The target was an antibiotic biosynthesis monooxygenase from an Actinomycetes bacterium, or possibly one domain of that protein. The site was a largely helical surface that mixed small alanine and glycine residues with polar and charged side chains.

Target sequence: MWARVSTYQFPHENVDQTLDQFNEALGSLAEPGLKRAELLVDRQSGKGMTITVWESEDALQASVDAANRIRSGAADASGASILDVQHYELVRDEAY

Starting binder, a helical minibinder of 83 residues: SEEEEKERALEKLEEALKTVDELLEERRETGDDSEARKKRLRKAVSRAKFYIGFLVSFGDSEELKELKEEVEGFLEEVLEEIK

Co-folded model of the target and the binder:
Amino acid sequence: MWARVSTYQFPHENVDQTLDQFNEALGSLAEPGLKRAELLVDRQSGKGMTITVWESEDALQASVDAANRIRSGAADASGASILDVQHYELVRDEAY
Amino acid sequence: SEEEEKERALEKLEEALKTVDELLEERRETGDDSEARKKRLRKAVSRAKFYIGFLVSFGDSEELKELKEEVEGFLEEVLEEIK
């Protein structure tokens, strides 16, 4: 499996509204091969992170344009800054 | 595809606006102004705001700009009423 990890600076005001926008953006991502998505926040710093996990590298790459539009939509709607977007191979995925 | 994304966004916007209208009607009929109901209404408003902004991102025709302003104006009135 493969992952896209994106990091953000959320505006200090309206963190919950920002989270709502990113939840809607992730919920609108309907690309083939998406297995799960996580939204993380450190409320004190305003640092945010999204992690999307894909069944294959091909599925991850095919999703790039849709993911970019959705990410930009959430950032524009909330005033968040996109800090980084990286692709990774998921080499360990265990539930305890 | 871009057209499938637009169609899905339109559908989601319509669903969110319908939910806003339904929750407002229930509020008028029942008089229930609980925080739980306000939270449901704020979430429906947030969904509608996201999808109208997302639709404009595909191409901002004058028709879509007018729709966006009308929808956002309505949604701001809703938020102010339940403040």

All structures and binding effects described here were computed, and none is an experimental measurement. Each mutant was made from the incumbent, the best design up to that point, and compared with it. Mutations always refer to the binder. The first incumbent was the starting design, which had no reliably modelled position on the target.

## Mutant 1

Arg8→Tyr/Phe50→Ile came out behind in the prediction. It replaced a positive charge on the binder's first helix with an aromatic ring, and a ring on the second helix with a branched aliphatic group. Neither design docked reliably, so contacts could not explain the difference.

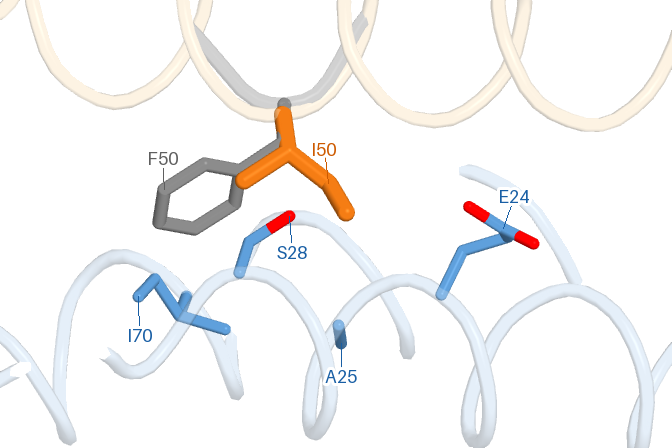
Phe50→Ile, with the old binder laid onto the new pose, showing the old side chain in gray, the new one in orange, and target Glu24, Ala25, Ser28 and Ile70 in blue. Throughout, dashed lines are the polar contacts of just the one model drawn; the discussion ignores those that don't recur across predictions.

## Mutant 2

Lys43→Thr/Arg47→Tyr underperformed in silico. Both mutations removed positive charge from the second helix, which might be unhelpful at a site with several acidic residues, but the placement remained too uncertain to tell.

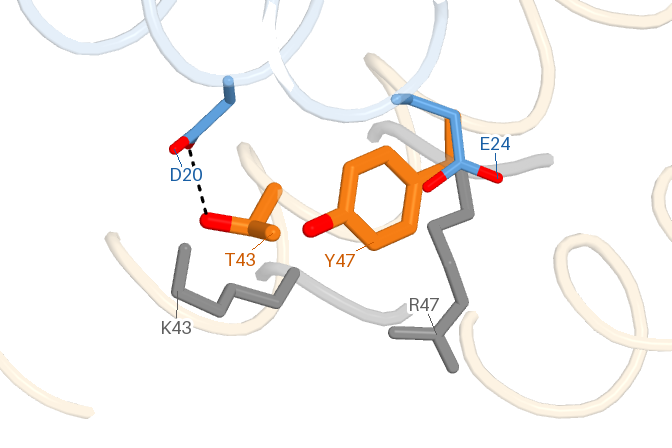
Lys43→Thr/Arg47→Tyr, shown with target Asp20 and Glu24.

## Mutant 3

Ser46→Lys/Phe58→Gln was disfavored by the calculation. A small hydroxyl side chain became long and charged, and a hydrophobic ring became a polar amide. Again, no dependable binding mode emerged.

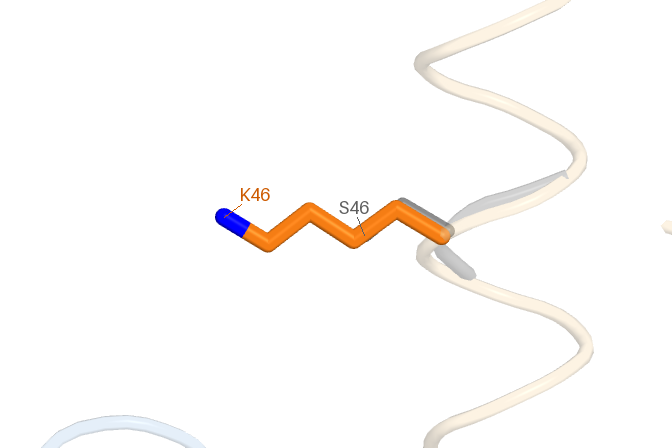
Ser46→Lys, with the old binder laid onto the new pose and no target residue near enough to draw.

## Mutant 4

With Arg47→His/Phe58→Trp, computed binding went down. Histidine is shorter than arginine and mostly neutral, while tryptophan enlarged the ring at position 58. There was still no trustworthy interface to interpret, and the starting design remained the incumbent.

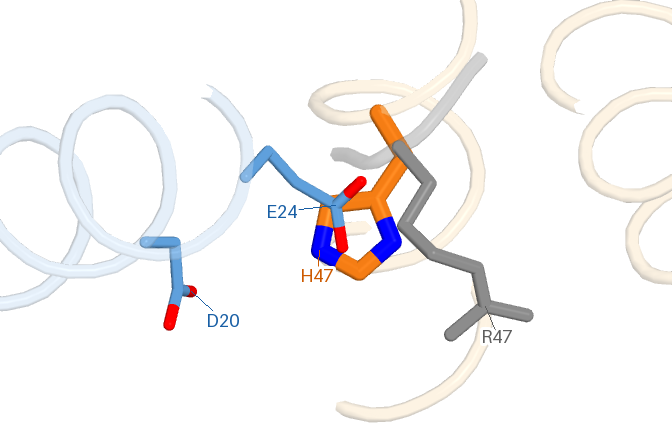
Arg47→His, shown with target Asp20 and Glu24.

## Mutant 5

Gly53→Ser/Phe58→Ser came out far ahead in the prediction and became the incumbent. The binder now took up a well-defined position. Its Ser53 packed against target Gly73, Asp76 and Ala77, while its Ser58 only grazed target Arg69. Nearby, binder Phe50 lay across target Glu24, Ala25, Gly73 and Ala74.

Serine supports a helix better than glycine does, yet is small enough to let it approach a flat surface closely. This made Ser53 a plausible source of the gain, although the two mutations were not tested separately.

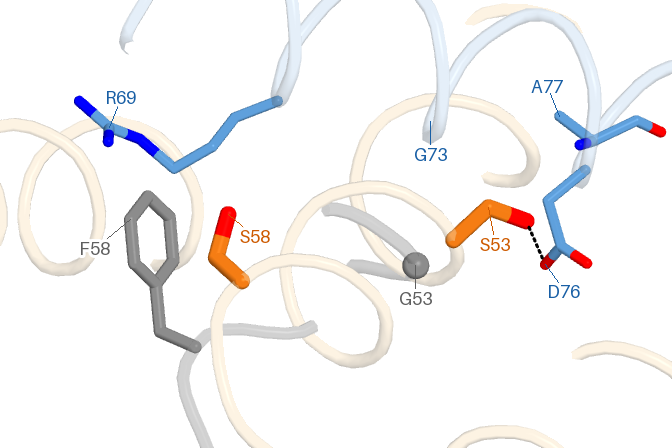
Gly53→Ser/Phe58→Ser, shown with target Arg69, Gly73, Asp76 and Ala77.

## Mutant 6

Lys49→Arg/Phe50→Met sent computed binding sharply down, and the defined pose was lost. Binder Lys49 had only brushed target Gln21 and Ala77, whereas Phe50 had bridged two helical segments of the target. Alanine and glycine leave a shallow surface that a flat ring can cover, and flexible methionine probably covered it less well.

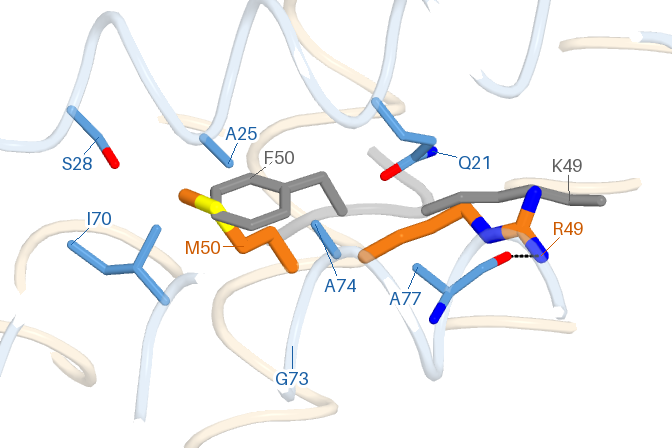
Lys49→Arg/Phe50→Met, shown with target Gln21, Ala25, Ser28, Ile70, Gly73, Ala74 and Ala77.

## Mutant 7

Glu5→Ala/Lys49→Arg underperformed in silico. Binder Glu5 had formed a salt bridge with target Arg69, while also lying near the like charge of target Glu31. Alanine made no lasting contact, and losing the attraction may have outweighed relief from the repulsion.

Binder Arg49 lightly touched target Gln17, Gln21 and Ala77. Because the pose survived with this arginine, Met50 became the likelier cause of the collapse in mutant 6.

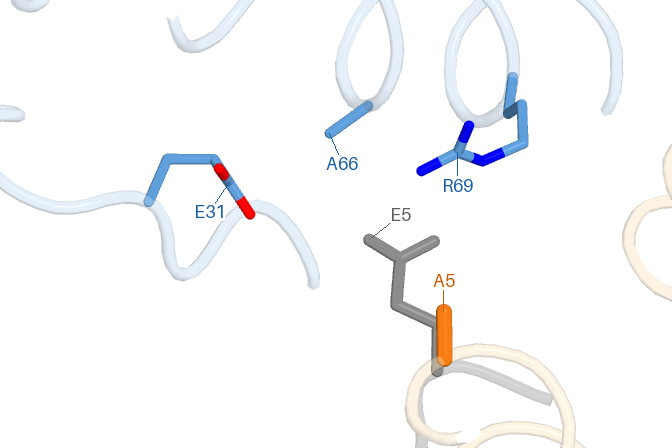
Glu5→Ala, shown with target Glu31, Ala66 and Arg69.

## Mutant 8

With Glu5→Asn/Tyr51→Phe, the modelled interface deteriorated greatly, leaving no reliable placement. Binder Tyr51 had both packed against and hydrogen-bonded to target Glu24, and phenylalanine kept the ring without the hydroxyl. Neutral asparagine also gave up the salt bridge to target Arg69. Since the pose had survived without that bridge in mutant 7, the hydroxyl looked important, though asparagine's poor fit to helices could have contributed.

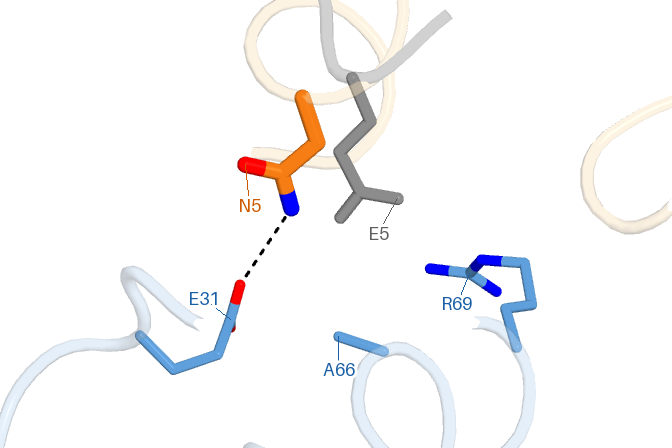
Glu5→Asn, shown with target Glu31, Ala66 and Arg69.

## Mutant 9

Phe50→Met/Ser57→Arg was strongly disfavored by the calculation, and the binder no longer docked convincingly. Methionine again displaced the ring that spanned the site. Binder Ser57 had sat at the edge of contact with target Ser72, Gly73 and Asp76. An arginine there might have paired with the aspartate, but any such benefit was not enough, and its bulk may have added to the problem.

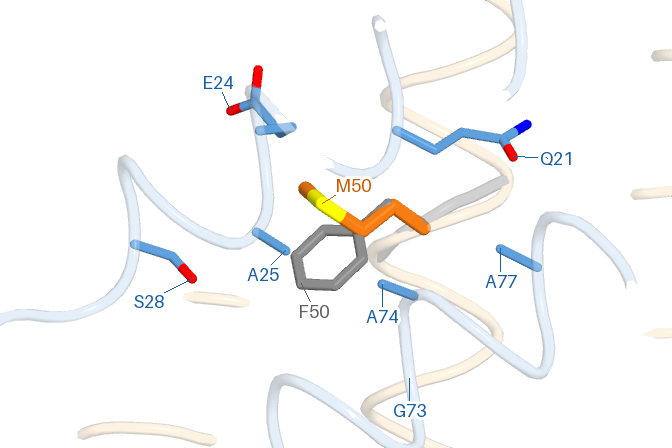
Phe50→Met, with the mutant laid onto the earlier design's pose, shown with target Gln21, Glu24, Ala25, Ser28, Gly73, Ala74 and Ala77.

## Mutant 10

Glu5→Asp/Ser53→Gln fell far behind in the prediction and had no settled pose. Binder Ser53 had fitted closely against target Gly73, Asp76 and Ala77, where the longer glutamine may have held the helices apart. Aspartate kept the charge at position 5 but shortened its reach toward target Arg69. Either change could have been responsible.

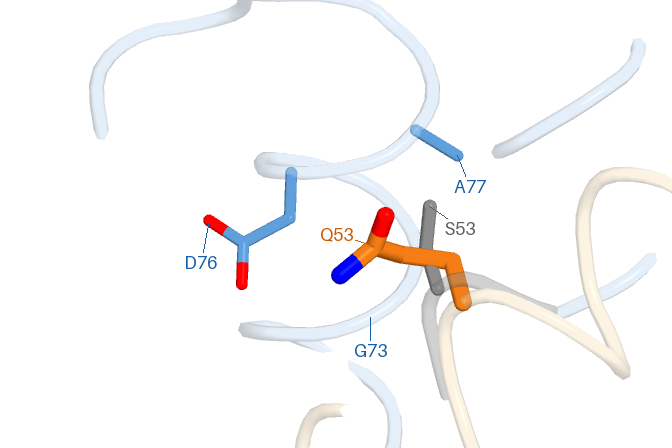
Ser53→Gln, shown with target Gly73, Asp76 and Ala77.

## Mutant 11

Glu5→Asp/Phe50→Leu underperformed by a wide margin in silico, again without a dependable pose. Leucine is hydrophobic, but lacks the flat face that phenylalanine had laid over target Ala25, Gly73 and Ala74. Shape therefore seemed to matter at position 50, with the caveat that Asp5 was shared with mutant 10 and might have harmed both.

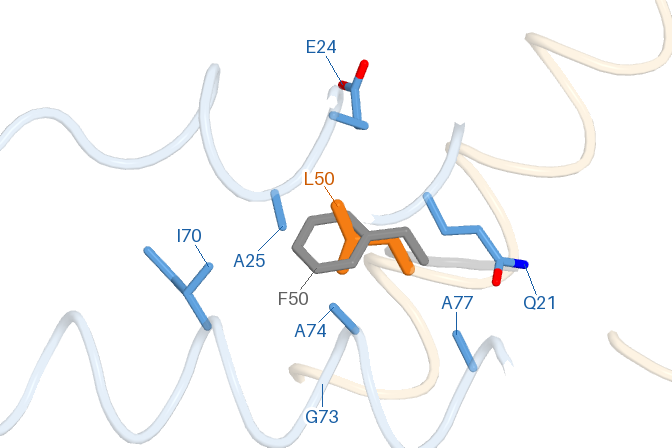
Phe50→Leu, shown with target Gln21, Glu24, Ala25, Ile70, Gly73, Ala74 and Ala77.

## Mutant 12

With Phe54→Tyr/Ser57→Ala, the modelled interface improved, and this mutant became the incumbent. Binder Tyr54 packed against target Arg69 and Ile70, as phenylalanine had. Binder Ala57 stayed in light contact with target Ser72 and Gly73, but now brushed Arg69 instead of Asp76. Elsewhere, binder Lys49 packed against target Ala77 and hydrogen-bonded to its backbone, while binder Glu72 came near the like charge of target Asp76.

Alanine may have steadied the helix, and tyrosine may have suited the partly polar surroundings of the arginine. Neither mutation could be credited alone.

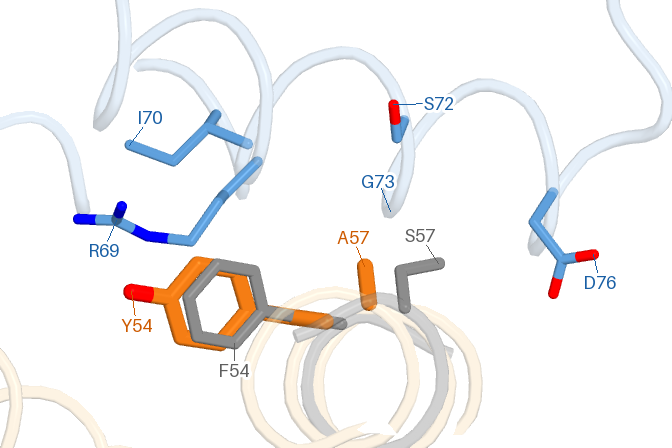
Phe54→Tyr/Ser57→Ala, shown with target Arg69, Ile70, Ser72, Gly73 and Asp76.

## Mutant 13

Under Lys49→Pro/Phe50→Ala, computed binding dropped steeply and the placement became uncertain. Proline removed the lysine that had reached target Ala77 and, lacking a backbone NH, probably distorted the binder's second helix. Alanine left only a methyl group where the ring had covered target Glu24, Ala25, Gly73 and Ala74.

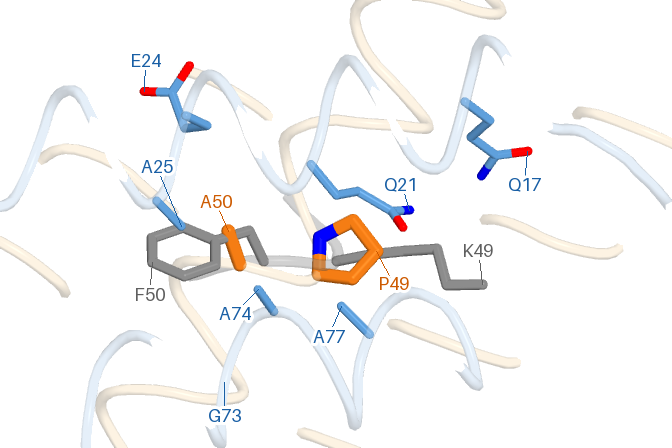
Lys49→Pro/Phe50→Ala, with the mutant laid onto the earlier design's pose, shown with target Gln17, Gln21, Glu24, Ala25, Gly73, Ala74 and Ala77.

## Mutant 14

Arg47→Lys/Ser58→Phe was strongly favored by the calculation and became the incumbent. Binder Lys47 packed against target Glu24, as arginine had. The restored Phe58 packed against target Arg69, which serine had only grazed. Binder Glu2 gained a salt bridge to that arginine, binder Glu5 packed against target Ala66, and binder Ser46 formed a hydrogen bond involving backbone with target Gln21. Binder Lys49 lost its hold on target Ala77.

An aromatic ring can lie along an arginine side chain, so fuller enclosure of target Arg69 was a plausible explanation, although Lys47 may also have helped. The return of phenylalanine further suggested that Ser53, rather than Ser58, had been the useful change in mutant 5.

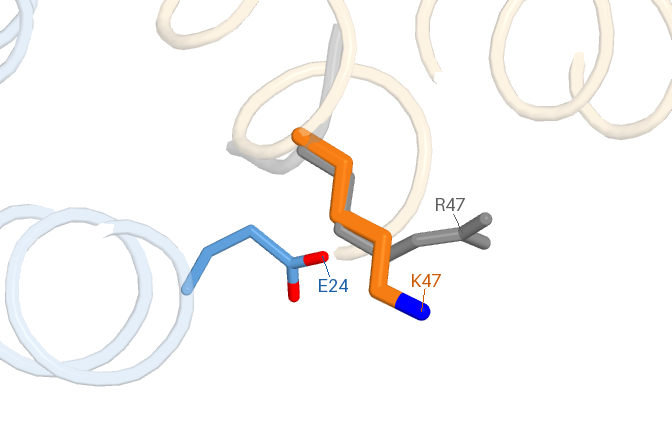
Arg47→Lys, shown with target Glu24.

## Mutant 15

Arg8→Tyr/Arg42→Gln came out well behind in the prediction. Binder Arg8 had only skimmed target Ala30, whereas tyrosine packed against target Ser28. Binder Arg42 had had no persistent partner, and glutamine lightly touched target Gln17. These contacts did not explain the large loss. Removing two positive charges near an acidic surface was one possible cause.

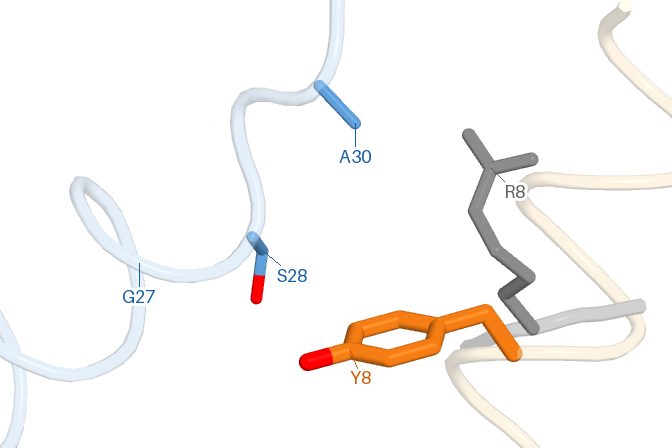
Arg8→Tyr, shown with target Gly27, Ser28 and Ala30.

## Mutant 16

With Arg8→Tyr/Lys39→Arg, the modelled interface deteriorated severely and no reliable pose remained. Binder Lys39 had made no lasting target contact, and arginine preserved its charge. Suspicion thus fell on Tyr8, which was also present in mutants 1 and 15, though it was never tested alone.

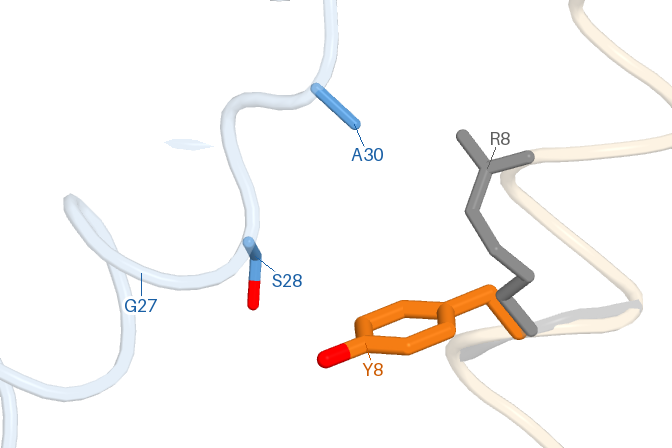
Arg8→Tyr, with the mutant laid onto the earlier design's pose, shown with target Gly27, Ser28 and Ala30.

## The resulting design

Mutant 14 was the best design overall. It carried Arg47→Lys/Gly53→Ser/Phe54→Tyr/Ser57→Ala relative to the start, which it far outperformed in silico, and its interface was predicted with confidence.

Final sequence: SEEEEKERALEKLEEALKTVDELLEERRETGDDSEARKKRLRKAVSKAKFYISYLVAFGDSEELKELKEEVEGFLEEVLEEIK

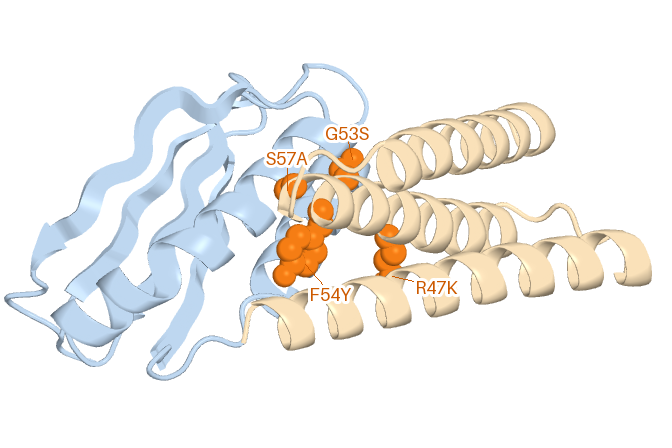
The whole final complex, with the target in pale blue, the binder in pale orange, and side chains that differ from the start as orange spheres.

## What the target wants from a binder

The predictions favored a helix presenting aromatic rings and small side chains to a shallow surface. Binder Phe50 covered target Ala25, Gly73 and Ala74. Binder Tyr51 supplied a hydrogen-bonding ring beside target Glu24 and Ser28, and Lys47 also packed against that glutamate. The compact binder Ser53 fitted against target Gly73 and Ala77 and hydrogen-bonded to target Asp76.

Target Arg69 was the other focus. The favored design surrounded it with the rings of Tyr54 and Phe58, the small Ala57, and salt bridges from Glu2 and Glu5. At the margins, binder Ser46 engaged target Gln21, and binder Lys68 formed a salt bridge with target Asp76. Like charges persisted near target Glu31 and Asp76, but their cost was not isolated.

The calculation disfavored mutants with a nonaromatic residue at binder position 50, no hydroxyl at 51, long side chains at 53 or 57, proline at 49, tyrosine at 8, or a shorter or neutral residue at 5. Because every mutant carried two mutations, these preferences were inferences, best supported where the pattern recurred, as it did for keeping Phe50.